Biochemist: The target is a DUF302 domain-containing protein from Bacteroidia, and the binder is a nanobody. Where do they meet?

Target sequence: MTPMNEMFFESRSRFAFAETLQKLSDLIPSNGWKEISVLDLQELMKKNGKEILPVKVVELCKPDYAYRLLSDDSQRIYSNMLPCRISVYEKGDGNCYISRMNTAMMAAQLGGVTGEVMTAAYRDAEEMIRQLVVAE

Starting nanobody: QWQLVESGGGLVQAGGSLRLSCTASGFIFSEYRMGWYRQTAGNEREWVAFILPRGSTGYADSVKGRFTISRDNAKNTVYLQMNSLKPEDTAVYYCATREERGGYTVHYWGQGTPVTVSS

Predicted structure:
Amino acid sequence: MTPMNEMFFESRSRFAFAETLQKLSDLIPSNGWKEISVLDLQELMKKNGKEILPVKVVELCKPDYAYRLLSDDSQRIYSNMLPCRISVYEKGDGNCYISRMNTAMMAAQLGGVTGEVMTAAYRDAEEMIRQLVVAE
Amino acid sequence: QWQLVESGGGLVQAGGSLRLSCTASGFIFSEYRMGWYRQTAGNEREWVAFILPRGSTGYADSVKGRFTISRDNAKNTVYLQMNSLKPEDTAVYYCATREERGGYTVHYWGQGTPVTVSS
């Protein structure tokens, strides 16, 4: 069995790179989510003299979920898991891909309020992603 | 308008080498990534290698260390040097480029050049 391969999920987008990002950005404002930032890792590499394929990491947050972790001393250690991240990138085959952490697996291990919040966030993000990717 | 023309395929014994060439026209070659794909009968095209405008490259695991992609932007030409060829490398090889159009990736292909590696 390959547990490390289950720490992240990768799906192929139905769309090209720029359109995938636009459609994801259009989906995020639903159900209380906000787009926080977009990290352009290709541009970062370019500024450091390195040429790579396009890679952007979209950071998104649902404040109601984040509040449940951030308002309590005992839960604030998990702020290192915030905000949620969805990575969009191309591979050498010319197709666009979406990856994200398998936070449901971590949620099961943590339990409690943290586990509940991470599970809910995972479900919301997977629904956004499901609308963008090739059916399995 | 966009045209890609492959050449250099043929019959070669296992362990041998071939160099494929692809000449491009109809677009600003130096601004586009170029790639090689291959296809066997009854299967989907398989990505082999890419080269970015400034020369960075990537390879499928099955060809790493044996194949080398390169480009000459002055000649609008991309090459695939294939060394230590195996029977499994037998396929029709396609030169390709791509663009994003209407939200989708659009690939442009050459007609292909057949490569047969005999054991």

Structural biologist: The site spans three stretches of the target: Arg14 to Glu19, Lys46 with the nearby Glu51 to Leu53 loop, and the turn from Glu90 to Gly94. Numbering is sequential along each chain, with no antibody scheme. All structures and outcomes here are computed, and no binding is measured.

Biochemist: What happens with histidine in place of Pro53 and asparagine in place of Gly55, in the nanobody's CDR2?

Structural biologist: That design is predicted to bind far more weakly than the start, our baseline. Pro53 only grazes target Glu51, while Gly55 hydrogen-bonds to it through the backbone. The replacements may distort this turn, but there is no reliable pose to inspect.

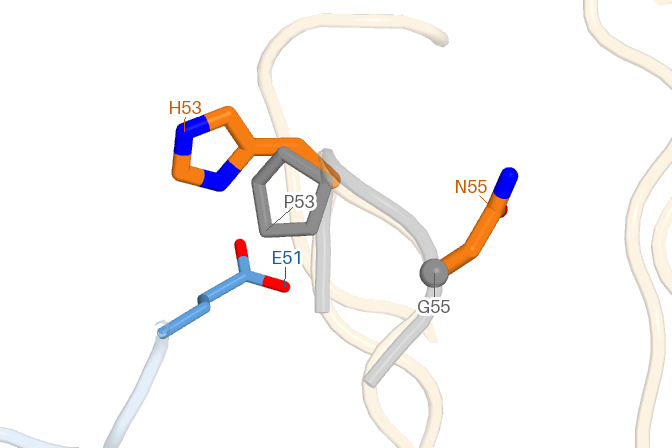
Histidine in place of Pro53 and asparagine in place of Gly55 near target Glu51, with old side chains gray, new ones orange and target residues blue. Dashes in these pictures mark polar contacts in a single prediction; a bond that most other predictions lack is treated as absent in the text.

Biochemist: And leucine in place of Arg33 in CDR1, with glycine in place of Ser56 in CDR2?

Structural biologist: Predicted binding is tighter, making this the baseline. Position 33 trades a salt bridge with target Glu90 for a light touch on target Leu53, and Gly56 keeps only the backbone hydrogen bond to target Glu51. Meanwhile, the nanobody's Arg98 gains hydrogen bonds to the target backbone at Lys91 and Gly92. Removing one arginine may let the other settle against that turn.

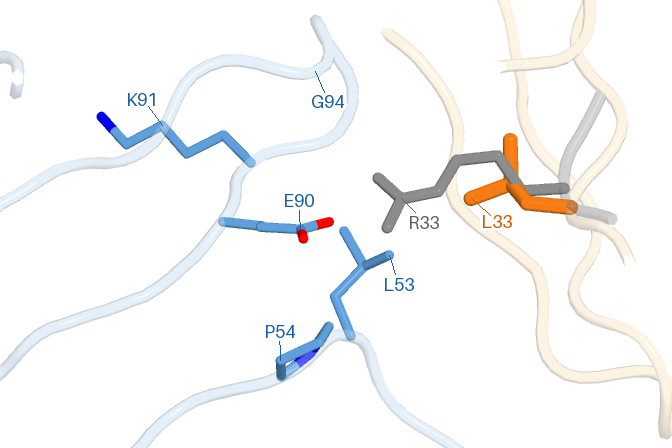
Leucine in place of Arg33, near target Leu53, Glu90 and Lys91.

Biochemist: What about histidine in place of Arg54 in CDR2 and phenylalanine in place of Glu100 in CDR3?

Structural biologist: Much weaker binding is predicted, with no dependable placement. In the baseline, Arg54 forms a salt bridge with target Glu51, and Glu100 hydrogen-bonds to the backbone of target Ala18 and Glu19. A carboxylate suits the exposed amides at the start of that helix, whereas phenylalanine cannot accept those bonds.

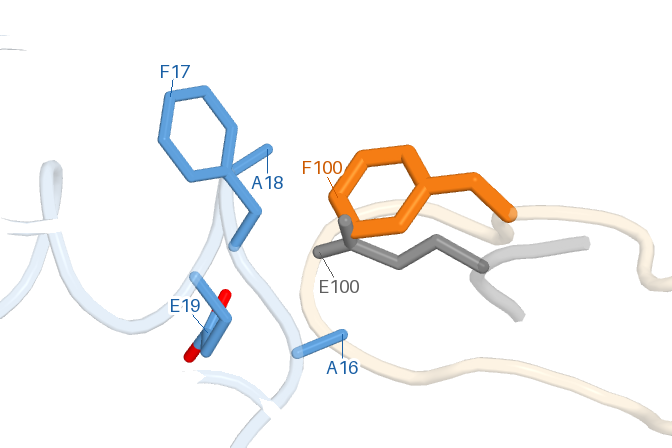
Phenylalanine in place of Glu100, laid onto the baseline pose beside target Ala16 to Glu19.

Biochemist: How about isoleucine in place of Pro53, with glutamate in place of Gly103 in CDR3?

Structural biologist: This design is expected to bind far more weakly, and its pose is uncertain. Gly103 ordinarily shares a backbone hydrogen bond with target Ala16. An acid there might be repelled by target Glu19, or losing proline might loosen CDR2.

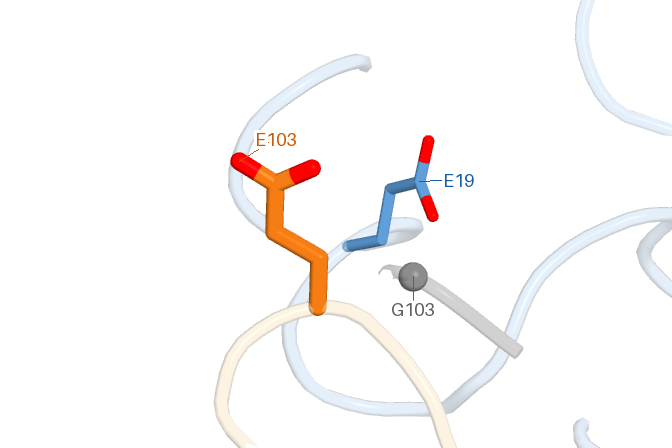
Glutamate in place of Gly103, near target Glu19.

Biochemist: Suppose CDR2 has isoleucine in place of Leu52 and leucine in place of Gly56?

Structural biologist: Modelled binding is far weaker. Leu52 rests against target Glu51 and Ile52, beside Gly56's backbone bond. Branching nearer the backbone at 52, or bulk at 56, could spoil that fit, though no trustworthy complex emerges to show it.

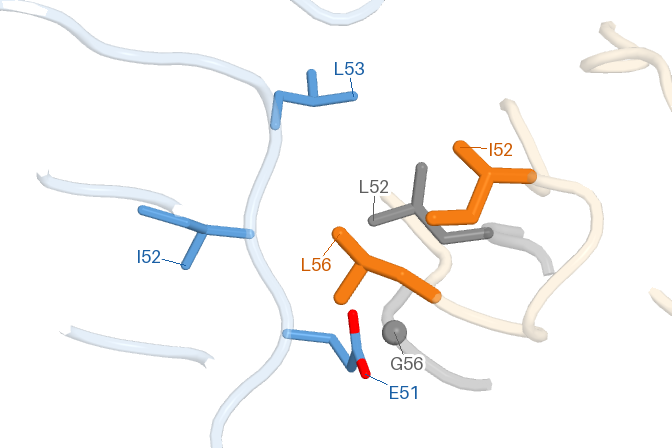
Isoleucine in place of Leu52 and leucine in place of Gly56, beside target Glu51 to Leu53.

Biochemist: What of arginine in place of Tyr32 in CDR1 and phenylalanine in place of His107 in CDR3?

Structural biologist: The design is predicted to bind more tightly, and both replacements join the baseline. Neither residue at 32 makes a lasting target contact, and either ring at 107 just brushes target Asp93 and Gly94. The contacts don't explain the gain.

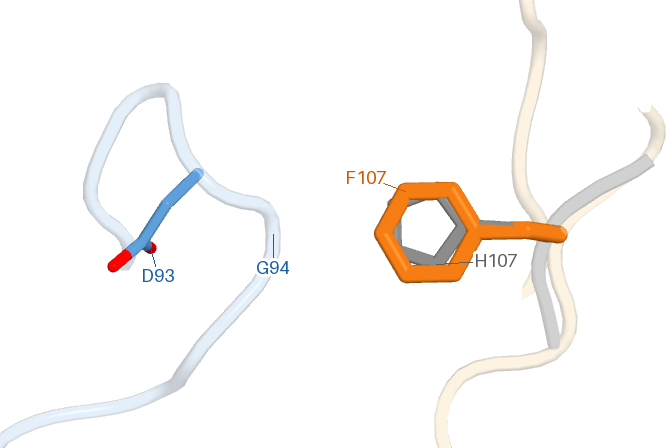
Phenylalanine in place of His107, near target Asp93 and Gly94.

Biochemist: And asparagine in place of Phe50, with glutamine in place of Arg54, both in CDR2?

Structural biologist: The prediction is much weaker binding, without a convincing pose. Phe50 lies against target Leu53 and Gly92, a surface that small, polar asparagine probably covers poorly. Glutamine also lacks the charge to pair with target Glu51, so either replacement could be responsible.

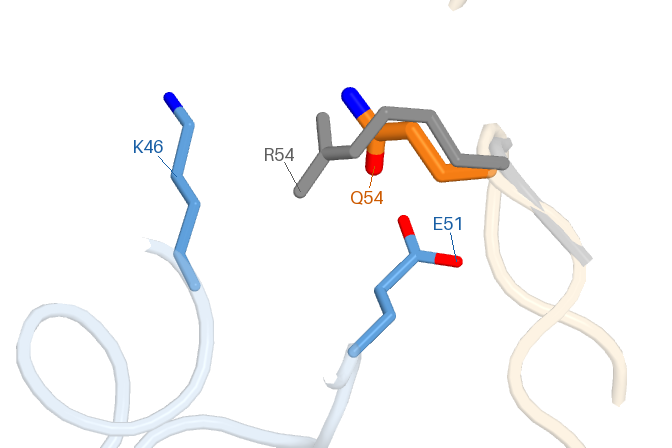
Glutamine in place of Arg54, laid onto the baseline pose near target Lys46 and Glu51.

Biochemist: What follows from phenylalanine in place of Gly55 and aspartate in place of Glu100?

Structural biologist: Predicted binding weakens sharply, and the new contacts can't be assigned. Aspartate keeps the charge but may be too short to reach the target backbone at Ala18 and Glu19. Phenylalanine could also strain the turn that holds target Glu51.

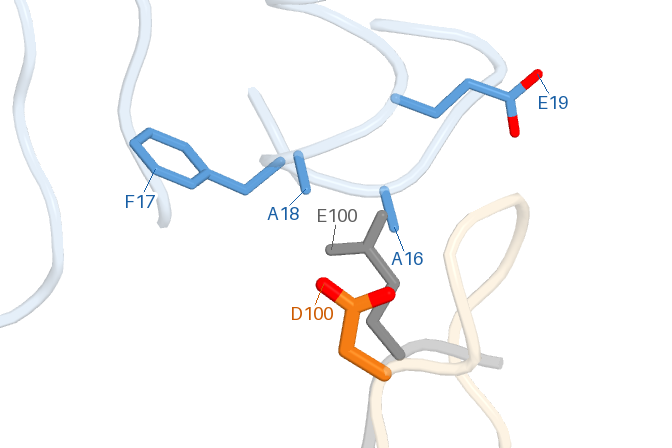
Aspartate in place of Glu100, beside target Ala16 to Glu19.

Biochemist: How does the design fare with arginine in place of Leu33 and lysine in place of Arg54?

Structural biologist: It is predicted to bind more weakly. Arg33 regains its salt bridge with target Glu90 and bonds to the backbone of target Lys91, but the nanobody's Arg98 loses its bonds to Lys91 and Gly92. That fits competition between the arginines, although Lys54 also lacks the salt bridge with target Glu51.

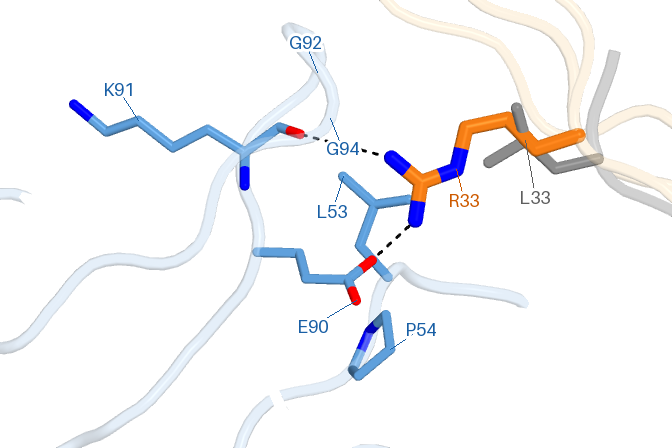
Arginine in place of Leu33, near target Leu53, Glu90 and Lys91.

Biochemist: What about glycine in place of Arg54 and glutamine in place of Glu100?

Structural biologist: Far weaker binding is expected. Gly54 retains the backbone bond to target Glu51 but gives up the packing and salt bridge. Gln100 merely skims target Ala16, Phe17 and Glu90, without the bonds to the helix. Since glutamine is about glutamate's size, charge may matter there.

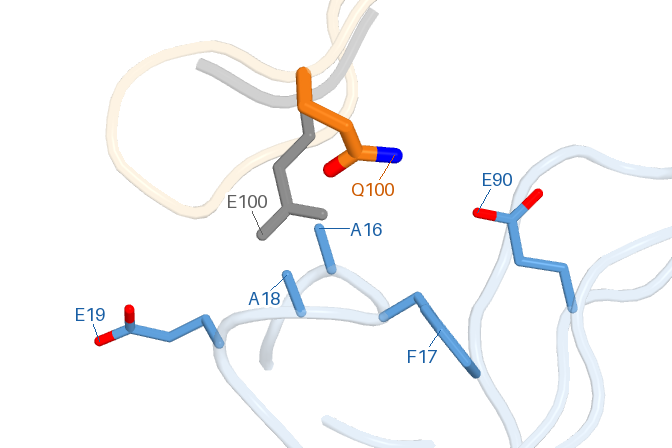
Glutamine in place of Glu100, near target Ala16 to Glu19 and Glu90.

Biochemist: And methionine in place of Glu100, with leucine in place of Gly103?

Structural biologist: This one binds more weakly in the prediction. Met100 touches target Ala18 without hydrogen bonding, while Leu103 leans on target Ala18 and Glu19, its backbone bond moving from Ala16 to Glu19. The nanobody's Tyr104 leaves target Phe15, and Gly55 and Gly56 lose their bonds to target Glu51, suggesting a shift across the interface.

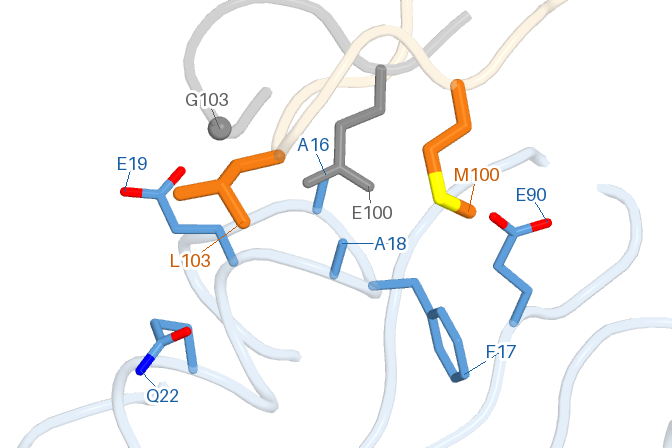
Methionine in place of Glu100 and leucine in place of Gly103, beside target Ala16 to Glu19.

Biochemist: What if there is lysine in place of Arg54 and serine in place of Gly56?

Structural biologist: Predicted binding is essentially unchanged, so the baseline stays. Lys54 loses the salt bridge with target Glu51, while Ser56 adds packing and a hydrogen bond there, perhaps compensating. This hints that position 33 drives the earlier differences involving these residues, though no design isolates it.

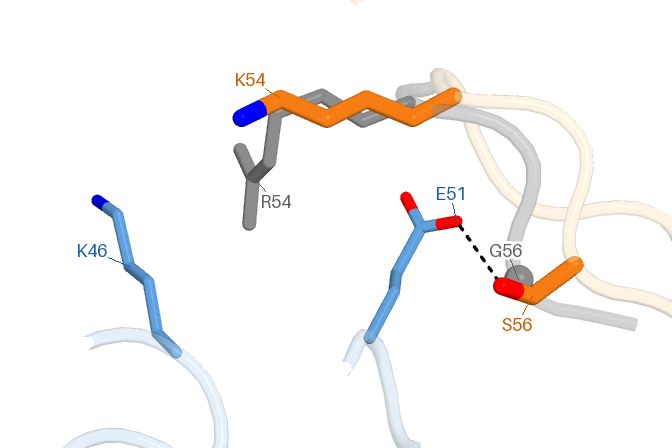
Lysine in place of Arg54 and serine in place of Gly56, near target Lys46 and Glu51.

Biochemist: How about methionine in place of Gly55, with serine in place of Thr105 in CDR3?

Structural biologist: Computed binding is weaker. Both positions keep their hydrogen bonds, 55 to target Glu51 and 105 to the backbone of target Gly94. However, the nanobody's Arg98 loses its bonds to target Lys91 and Gly92, so the cost may be indirect.

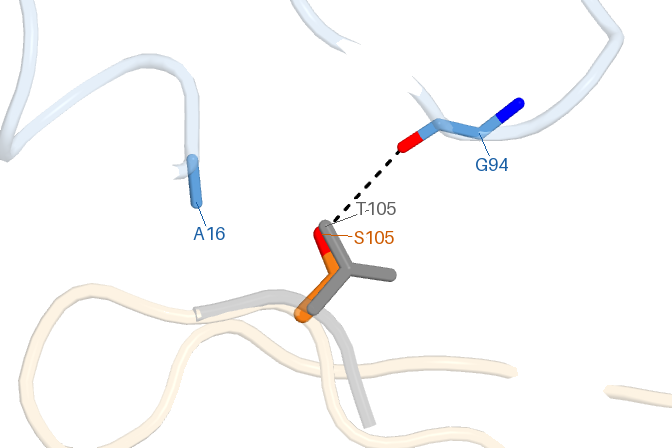
Serine in place of Thr105, near target Ala16 and Gly94.

Biochemist: And tyrosine in place of Leu52, with asparagine in place of Arg98 in CDR3?

Structural biologist: The design is predicted to bind far more weakly, with no settled pose. Arg98 pairs with target Glu90, bonds to the neighbouring backbone and rests on target Gly94. Short, neutral asparagine is unlikely to do all that, and tyrosine may crowd target Glu51 and Ile52.

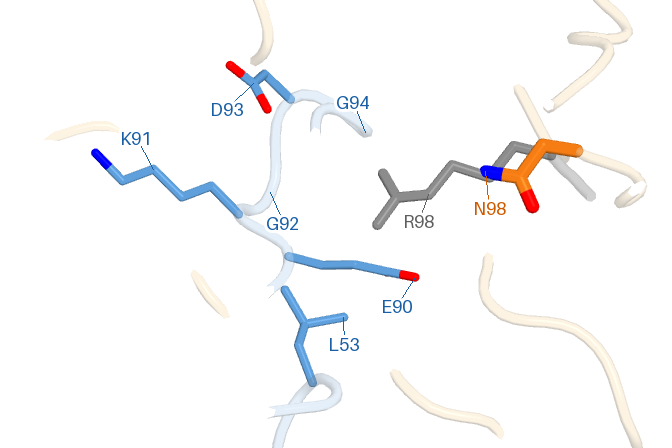
Asparagine in place of Arg98, laid onto the baseline pose beside target Glu90 to Gly94.

Biochemist: What about tyrosine in place of Leu52 with valine in place of Thr105?

Structural biologist: Again, predicted binding is much weaker and the placement unreliable. Valine lacks the hydroxyl for bonding to target Gly94. Both designs with Tyr52 fare badly, which casts suspicion on the ring without proving it responsible.

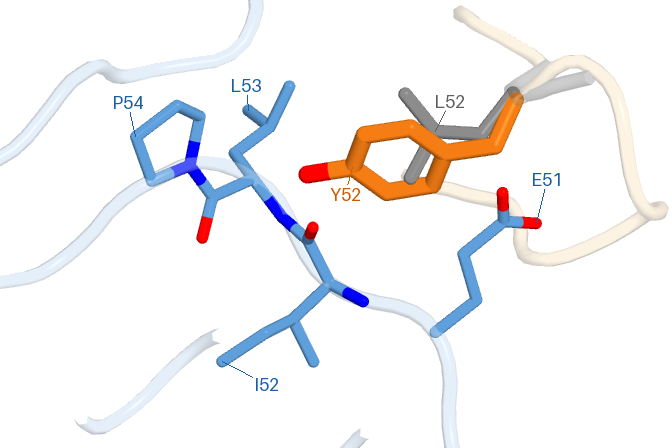
Tyrosine in place of Leu52, laid onto the baseline pose beside target Glu51 to Pro54.

Biochemist: Which design is best overall?

Structural biologist: The one with arginine in place of Tyr32, leucine in place of Arg33, glycine in place of Ser56 and phenylalanine in place of His107. It is predicted to bind far more tightly than the start, with moderate confidence in its interface.

Its sequence: QWQLVESGGGLVQAGGSLRLSCTASGFIFSERLMGWYRQTAGNEREWVAFILPRGGTGYADSVKGRFTISRDNAKNTVYLQMNSLKPEDTAVYYCATREERGGYTVFYWGQGTPVTVSS

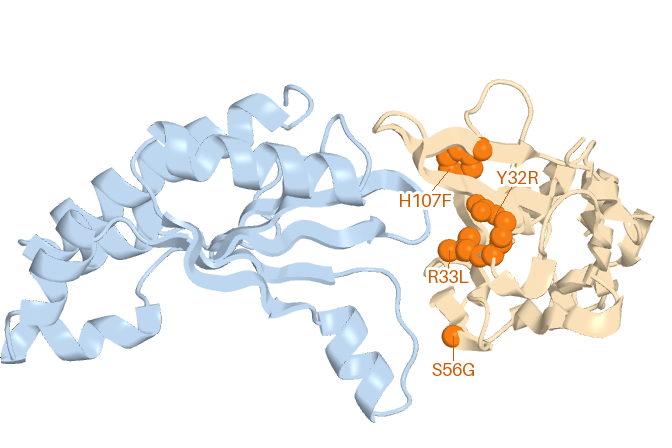
The whole final complex, with the target pale blue, the nanobody pale orange and side chains that differ from the start as orange spheres.

Biochemist: So what does this target want from a binder?

Structural biologist: The predictions favor hydrogen bonds to its exposed backbone. In CDR3, that means glutamate at 100 for the start of the helix, and arginine at 98 and threonine at 105 for the target's Glu90 to Gly94 turn. Framework Tyr37 and Trp47 also bond to that turn, and Tyr104 covers target Phe15, though these three are never varied. In CDR2, they favor hydrophobic Phe50 and Leu52, a positive residue at 54 and a compact turn around target Glu51. Leucine is preferred at 33, and Arg32 with Phe107 helps as a pair.

They disfavor larger residues at the nanobody's Gly55 and Gly103, losing Pro53, tyrosine at 52, a shorter or neutral side chain at 100, and an arginine at 33 that may compete with Arg98. Because the replacements come in pairs, each single-position preference remains an inference.